Designing a minibinder for a bacterial protein-tyrosine-phosphatase

The target is a bacterial protein-tyrosine-phosphatase.

Target sequence: MRFNNILIVCVGNICRSPMTEAIFKLHLQQAQSPIKVSSAGIGALIGHPADPFVNEILREQKGIDCSAHRARQLNKEMLAESELILVMENVHCKKIKRQFPAACGKVHLLGNWSNFEIPDPYKMPKQFFVDIYHLILQGVEEWQTKLT

Starting binder sequence: SRRDRRVLRRLRREMRRVAAEVSGMEKFRRLFGLLREARRNKLSRRSYRALMRLFRRIKHEAFGDRYR

In silico complex, binder last:
Amino acid sequence: MRFNNILIVCVGNICRSPMTEAIFKLHLQQAQSPIKVSSAGIGALIGHPADPFVNEILREQKGIDCSAHRARQLNKEMLAESELILVMENVHCKKIKRQFPAACGKVHLLGNWSNFEIPDPYKMPKQFFVDIYHLILQGVEEWQTKLT
Amino acid sequence: SRRDRRVLRRLRREMRRVAAEVSGMEKFRRLFGLLREARRNKLSRRSYRALMRLFRRIKHEAFGDRYR
Repeated sequence: MRFNNILIVCVGNICRSPMTEAIFKLHLQQAQSPIKVSSAGIGALIGHPADPFVNEILREQKGIDCSAHRARQLNKEMLAESELILVMENVHCKKIKRQFPAACGKVHLLGNWSNFEIPDPYKMPKQFFVDIYHLILQGVEEWQTKLT
Repeated sequence: SRRDRRVLRRLRREMRRVAAEVSGMEKFRRLFGLLREARRNKLSRRSYRALMRLFRRIKHEAFGDRYR
């Protein structure tokens, strides 16, 4: 089966997963890959935009405008539609596998290939979001090489 | 490996010391630095996970739990 959809998951769907979604979309588009990327939250702030620091950093580092992002709650339909589900922390992986056992074989860490997890930058200064951006970029790049 | 466990033990002890002795945003700058050091030392996934668990606990104590 070909990979058509990647789902990026964090808790709120306002910090880590919107940033990851935006970077992955750009990189796949530049590689002319037809793979689609979306994001959701385990406990989403439904309807909220991405954190202002996410917008600032994506604009500065990649020229990406993610102001249209609105947080959405992870559900079983999103999981079923995706061949790969990428999470930020091991605890996210455990929670998804417990709540949605059918997704068990598809859930992996964004940092899987270099054995890292991505800490939650919520309530931290912009520099912490910059640090997270670099981790996310590494994870996206490492996964992209595995998908090609 | 024994090196992995020794580095983990040291970094974990340092994280606890920072949490107890350093206040405000400097605490978290140092904690992020320790996580960065773990990556530079190429700690195993299991060891990095242990540091992440401690980081989450420290952040929760400072800011409370955000369920969403």

Nothing here comes from a binding experiment; every structure and outcome is a computed prediction.

Q: The binder's C-terminal R68 only brushes the target's V11 and G43. What does R68I do?

A: It is predicted to be beneficial, and the variant becomes the parent sequence. I68 packs against the target's G12, I14, C15, L45 and Y122, while its backbone hydrogen bonds to V11, G12 and D120. A compact side chain probably lets the tail settle into this pocket more easily than a long, positive one.

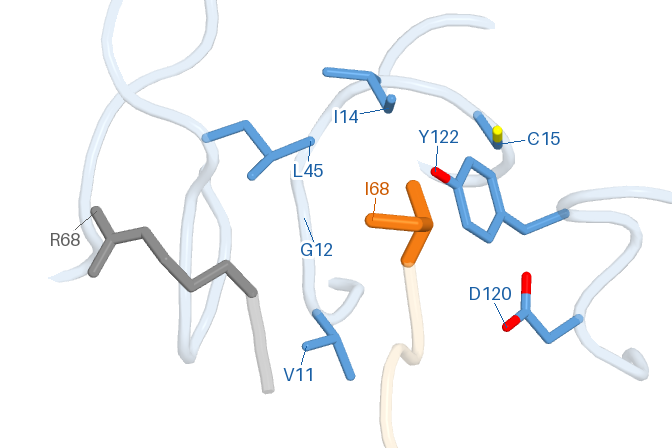
R68I near the target's V11, G12, I14 and Y122, with the old side chain gray, the new one orange and target residues blue. Each close-up shows one of several predicted models, with close polar atoms joined by dashes; the text goes by what most predictions agree on, which may be fewer bonds.

Q: L43, in a binder loop, grazes the target's N115. How does L43R fare?

A: It ranks far worse than the parent sequence. R43 makes no lasting contact with the target, so the contacts do not explain the loss. The leucine may help support the binder's own fold.

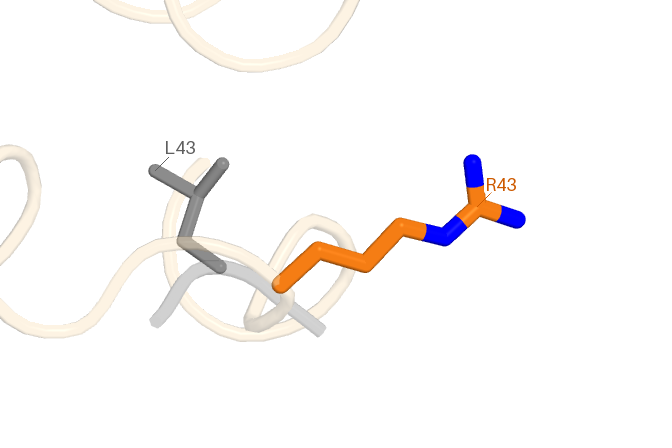
L43R, with no target residue close enough to be drawn.

Q: In the binder's second helix, F32 lies against the target's P119, F128, D131 and I132. In the third, F63 touches the target's K123. What about F32I with F63M?

A: The pair is predicted to be neutral and is not kept. I32 reaches only the target's F128, but M63 adds M124 to its K123 contact, and the binder's F55 now meets F128. Extra packing elsewhere may offset the loss of the broad ring.

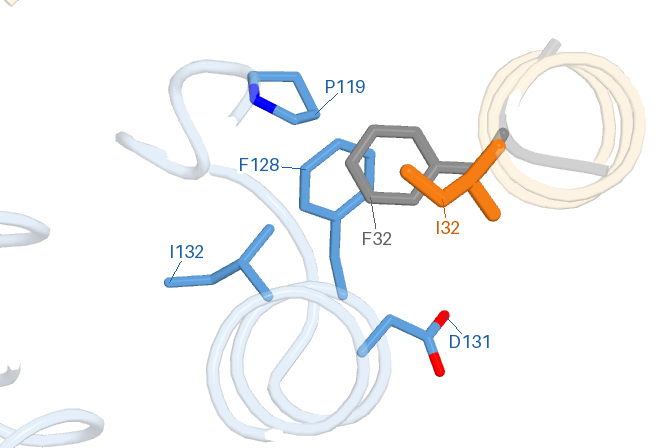
F32I beside the target's P119, F128, D131 and I132.

Q: The binder's K59, in the third helix, forms a salt bridge with the target's D120, hydrogen bonds to the D120 and Y122 backbone, and packs on M124. Y67, in the tail, touches the target's V11. What follows from K59V and Y67N?

A: A large predicted loss. N67 still touches V11, whereas V59 holds no stable contact. Valine has neither lysine's reach nor its charge, making K59V the likelier cause, though it is not tested alone.

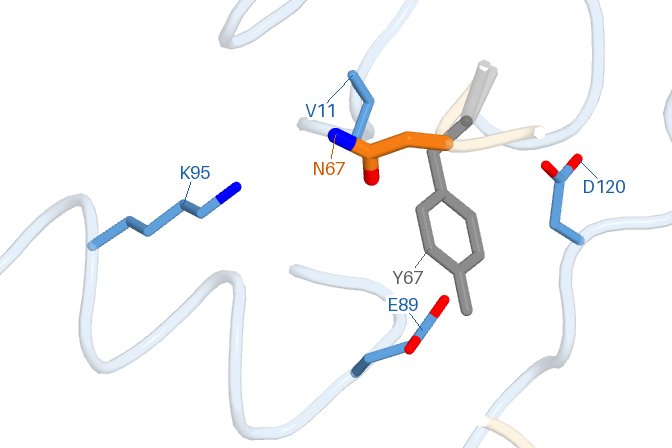
Y67N with the target's V11, E89, K95 and D120.

Q: The binder's M52, in the third helix, rests on the target's E89, E117 and P119, and F32 covers the patch around F128. How does F32I do alongside M52L?

A: This variant is expected to be a much weaker binder. I32 touches the target's M124, P125 and F128, L52 keeps only P119, and the binder's R39 and Y48 both lose the target's F116. Since F32I was tolerated with F63M, suspicion falls on the branched leucine, although the two replacements may be harmful mainly in combination.

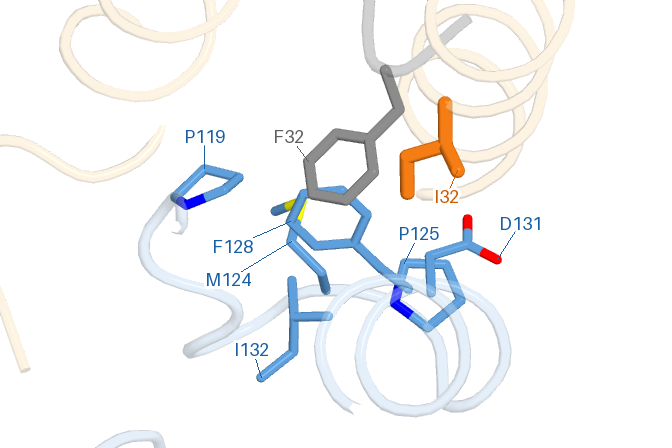
F32I among the target's P119, M124, P125, F128, D131 and I132.

Q: F28, in the binder's second helix, packs against the target's M124 and F128. What is the effect of F28A?

A: It ranks lower. A28 retains F128 but loses M124, and the binder's K59 loses its salt bridge to the target's D120. The ring seems to fill a hydrophobic space and steady nearby contacts in a way a methyl group cannot.

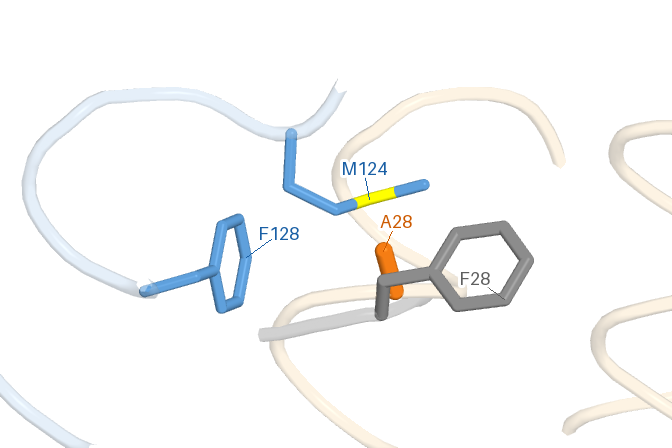
F28A next to the target's M124 and F128.

Q: Along the binder's third helix, R49 touches the target's N90, F55 touches P119, and R56 pairs with E89 while packing on V91. What happens with R49K, F55Y and R56P?

A: The variant ranks far lower, and no reliable bound arrangement emerges. Proline tends to break a helix and cannot form the salt bridge, so R56P is a plausible cause, but its effect cannot be separated from the others.

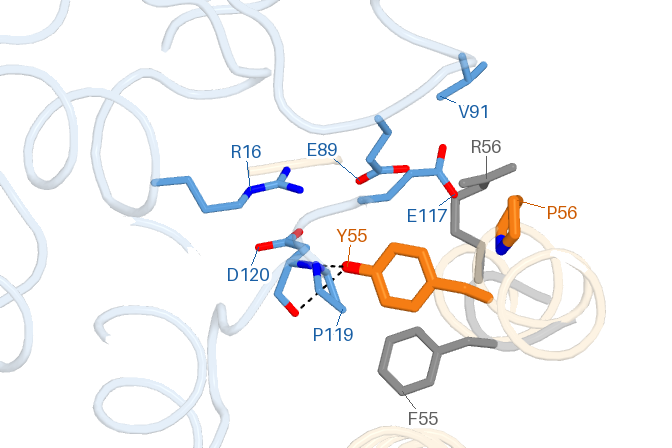
F55Y and R56P near the target's E89, V91, E117 and P119.

Q: In the binder's second helix, R29 skims the target's F128 and R36 forms a salt bridge with D131. In the third, R45 packs on the target's L109 and hydrogen bonds to N112 and N115. How do R29H, R36Q and R45Q compare?

A: Together they are predicted to be deleterious. H29 and Q36 only graze the target, and Q45 packs on N115 without the hydrogen bonds. Shorter, largely uncharged side chains probably serve these polar partners less well, though no single replacement can be blamed.

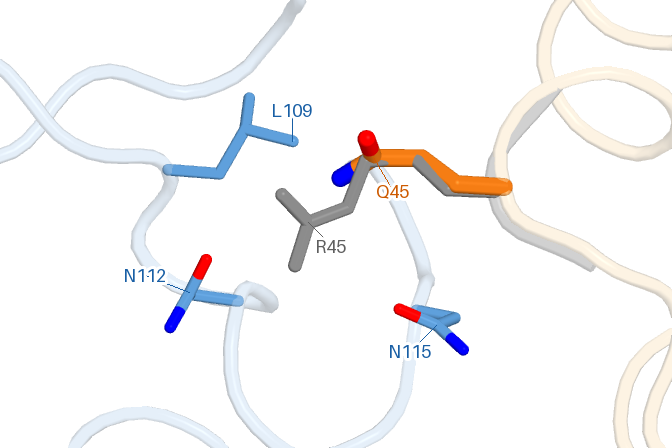
R45Q with the target's L109, N112 and N115.

Q: What if R49K is paired with R56L, at the binder positions that touch the target's N90 and its E89 and V91, respectively?

A: The result is a large predicted loss, with no dependable placement on the target. Leucine suits a helix but cannot pair with E89, so the missing charge may matter. However, R49K appears in both variants that lack a clear placement and could also contribute.

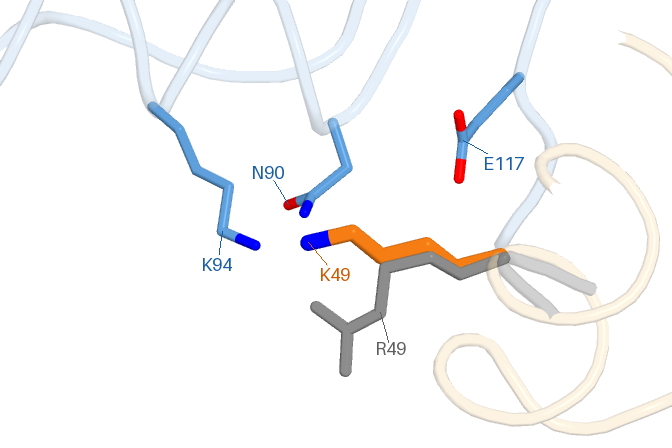
R49K, laid onto the parent's pose, near the target's N90, K94 and E117.

Q: The binder's I68 sits among the target's G12, I14, C15, L45 and Y122, held by backbone hydrogen bonds. What does I68D do?

A: It ranks about the same, and the parent sequence stays. D68 forms a salt bridge with the target's R16 and backbone hydrogen bonds with G12, N13 and I14. This stretch is the enzyme's phosphate-binding loop, a natural place for a negative group. Repulsion from the target's nearby D120 and the loss of hydrophobic packing may cancel the benefit.

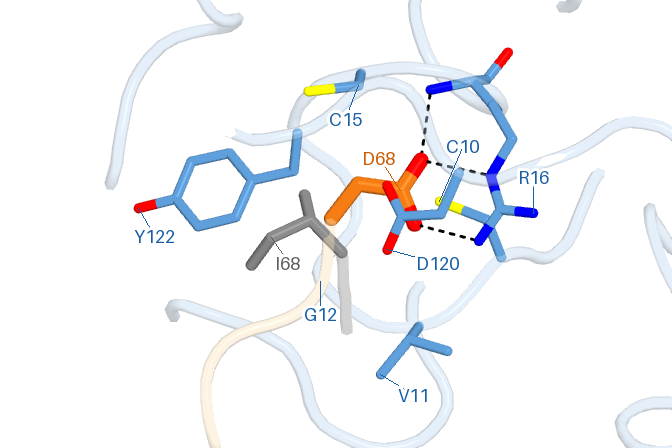
I68D with the target's C10, G12, C15, R16 and D120.

Q: In the binder's second helix, M25 touches the target's P125 and L35 touches P119, while the tail's I68 occupies the pocket by G12. What comes of M25W, L35D and I68R?

A: The variant ranks far worse, and its position on the target is uncertain. I68R undoes the earlier gain, L35D puts a charge at a hydrophobic contact, and M25W adds bulk. Any of these could contribute.

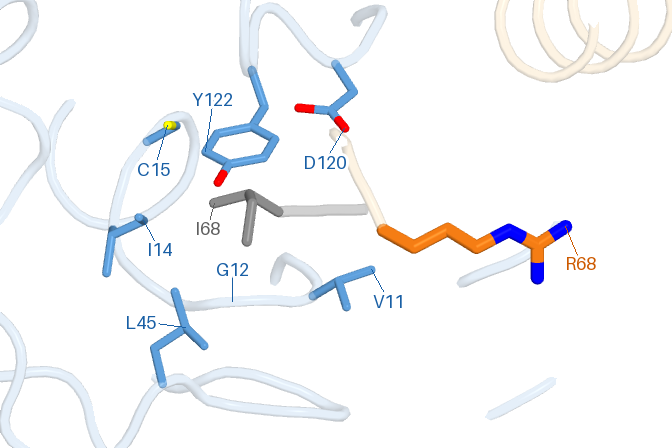
I68R, laid onto the parent's pose, near the target's V11, G12, I14 and Y122.

Q: The binder's F28 packs on the target's M124 and F128, R29 lightly meets F128, and the tail's R66 lies on Y122. How do F28L, R29I and R66I fare?

A: They are predicted to be strongly deleterious. L28 keeps only M124, I29 packs on F128, and I66 hardly reaches D120 and Y122. The binder's K59 also loses its hydrogen bond to the target's Y122 backbone. As with F28A, losing the ring may loosen this region, though the other replacements cloud that reading.

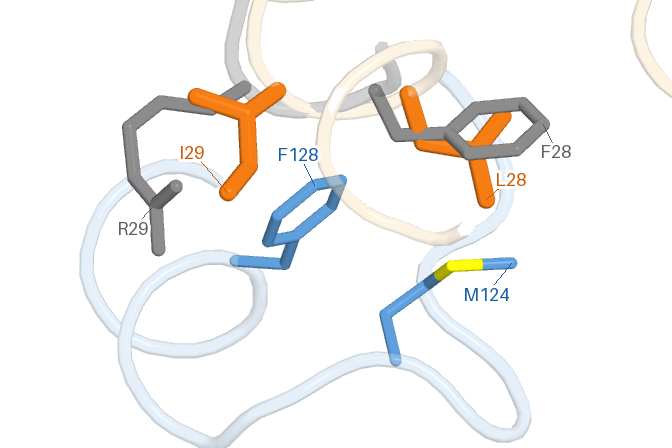
F28L and R29I beside the target's M124 and F128.

Q: The binder's Y48, in the third helix, covers the target's F116 and E117. F28 contacts the target's M124 and F128, and R56 contacts E89 and V91. What about F28W, Y48N and R56H?

A: This design is expected to be a much weaker binder. W28 touches only M124, N48 makes glancing contact with N115 and E117, and H56 trades the E89 salt bridge for a hydrogen bond to the D120 backbone. The lost packing and charge pairing probably add up.

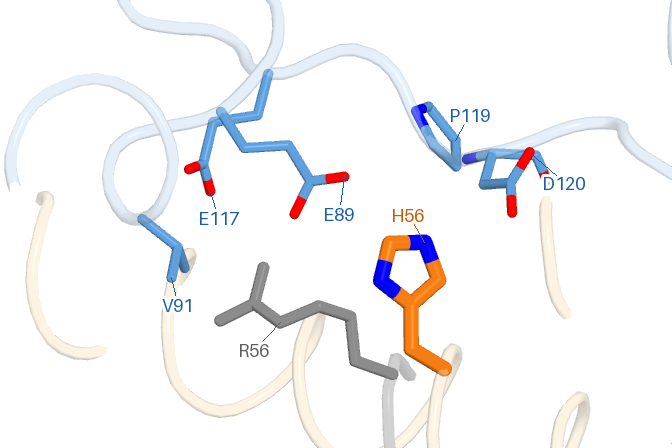
R56H among the target's E89, V91, E117, P119 and D120.

Q: The binder's R66 rests against the target's Y122. Does R66K change anything?

A: It is predicted to be neutral and is not carried forward. K66 keeps the charge but only brushes Y122, suggesting that this packing contributes little.

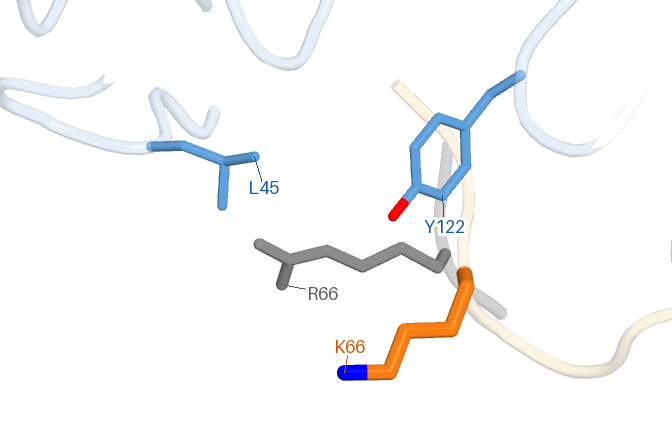
R66K near the target's L45 and Y122.

Q: The binder's M25, F63 and R66 touch the target's P125, K123 and Y122, respectively. What do M25D, F63M and R66A do together?

A: They give a predicted gain, and all enter the parent sequence. D25 still touches P125, M63 moves to M124, and A66 packs on K123. The binder's F32 also picks up M124. Closer packing there may help, as may less positive charge near K123, but the credit cannot be divided.

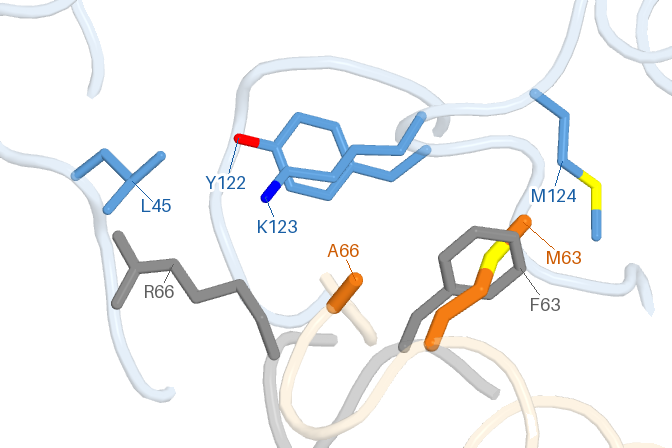
F63M and R66A with the target's Y122, K123 and M124.

Q: R12, in the binder's first helix, has no lasting target contact, and R49 touches the target's N90. How do R12L and R49S perform?

A: The variant ranks higher and becomes the parent sequence. L12 stays off the interface, while S49 hydrogen bonds to the target's E117. The binder's R36 loses its salt bridge to the target's D131. The new hydrogen bond may explain the gain, though L12 could also help through the binder's fold.

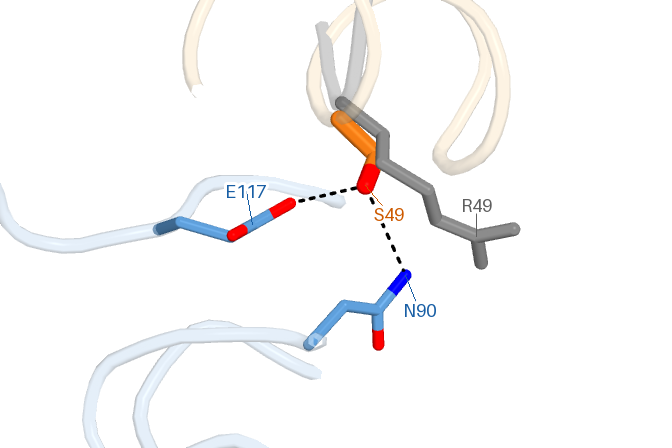
R49S near the target's N90 and E117.

Q: The binder's M52 packs on the target's E89, E117 and P119, while R56 and K59 form salt bridges with E89 and D120. What is the result of M52H, R56I and K59N?

A: It ranks worse, so the parent sequence stands. The binder shifts: H52 and N59 hydrogen bond to the target's backbone at E117 and D120, and I56 packs on E117 and P119. These contacts apparently do not make up for the lost salt bridges.

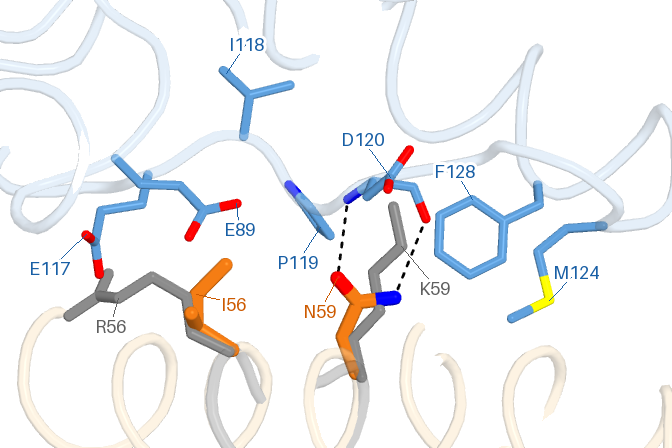
K59N and R56I, with the old binder laid onto the new pose, near the target's E89, E117, P119 and D120.

The best design overall carries R12L, M25D, R49S, F63M, R66A and R68I. It ranks far better than the start, and its interface is predicted with confidence.

Final binder sequence: SRRDRRVLRRLLREMRRVAAEVSGDEKFRRLFGLLREARRNKLSRRSYSALMRLFRRIKHEAMGDAYI

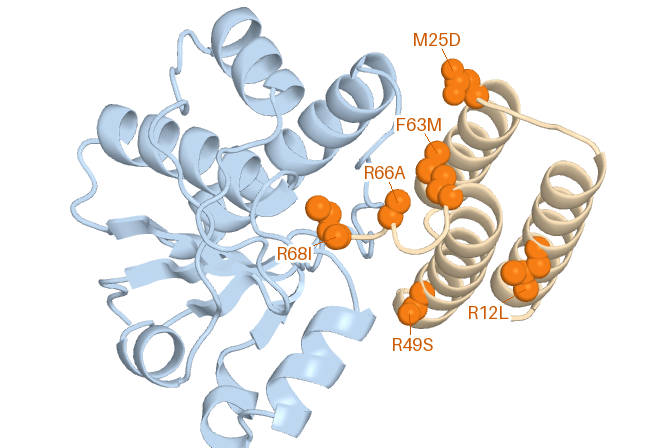
The final complex, with the target pale blue, the binder pale orange and side chains that differ from the start as orange spheres.

The predictions favor hydrophobic cover over the target's P119, M124 and F128, supplied by the binder's F28, F32, L35, M52, F55 and M63. Phenylalanine looks best at 28, while 32 tolerates isoleucine in one combination. Beside this patch, they favor long, positive side chains at 56 and 59 for the target's E89 and D120, an aromatic at 48 over F116, and arginine at 45 for N112. Serine at 49 and alanine at 66 fit well, although each arrived with other replacements.

At binder position 68, the predictions favor a compact residue that lets the backbone hydrogen bond to the target's loop around G12, with isoleucine and aspartate doing about equally well. They disfavor arginine at 68 or 43 and alanine at 28. On the less direct evidence of combined replacements, they also argue against a charge at 35, replacing M52, and giving up the salt bridges at 56 and 59.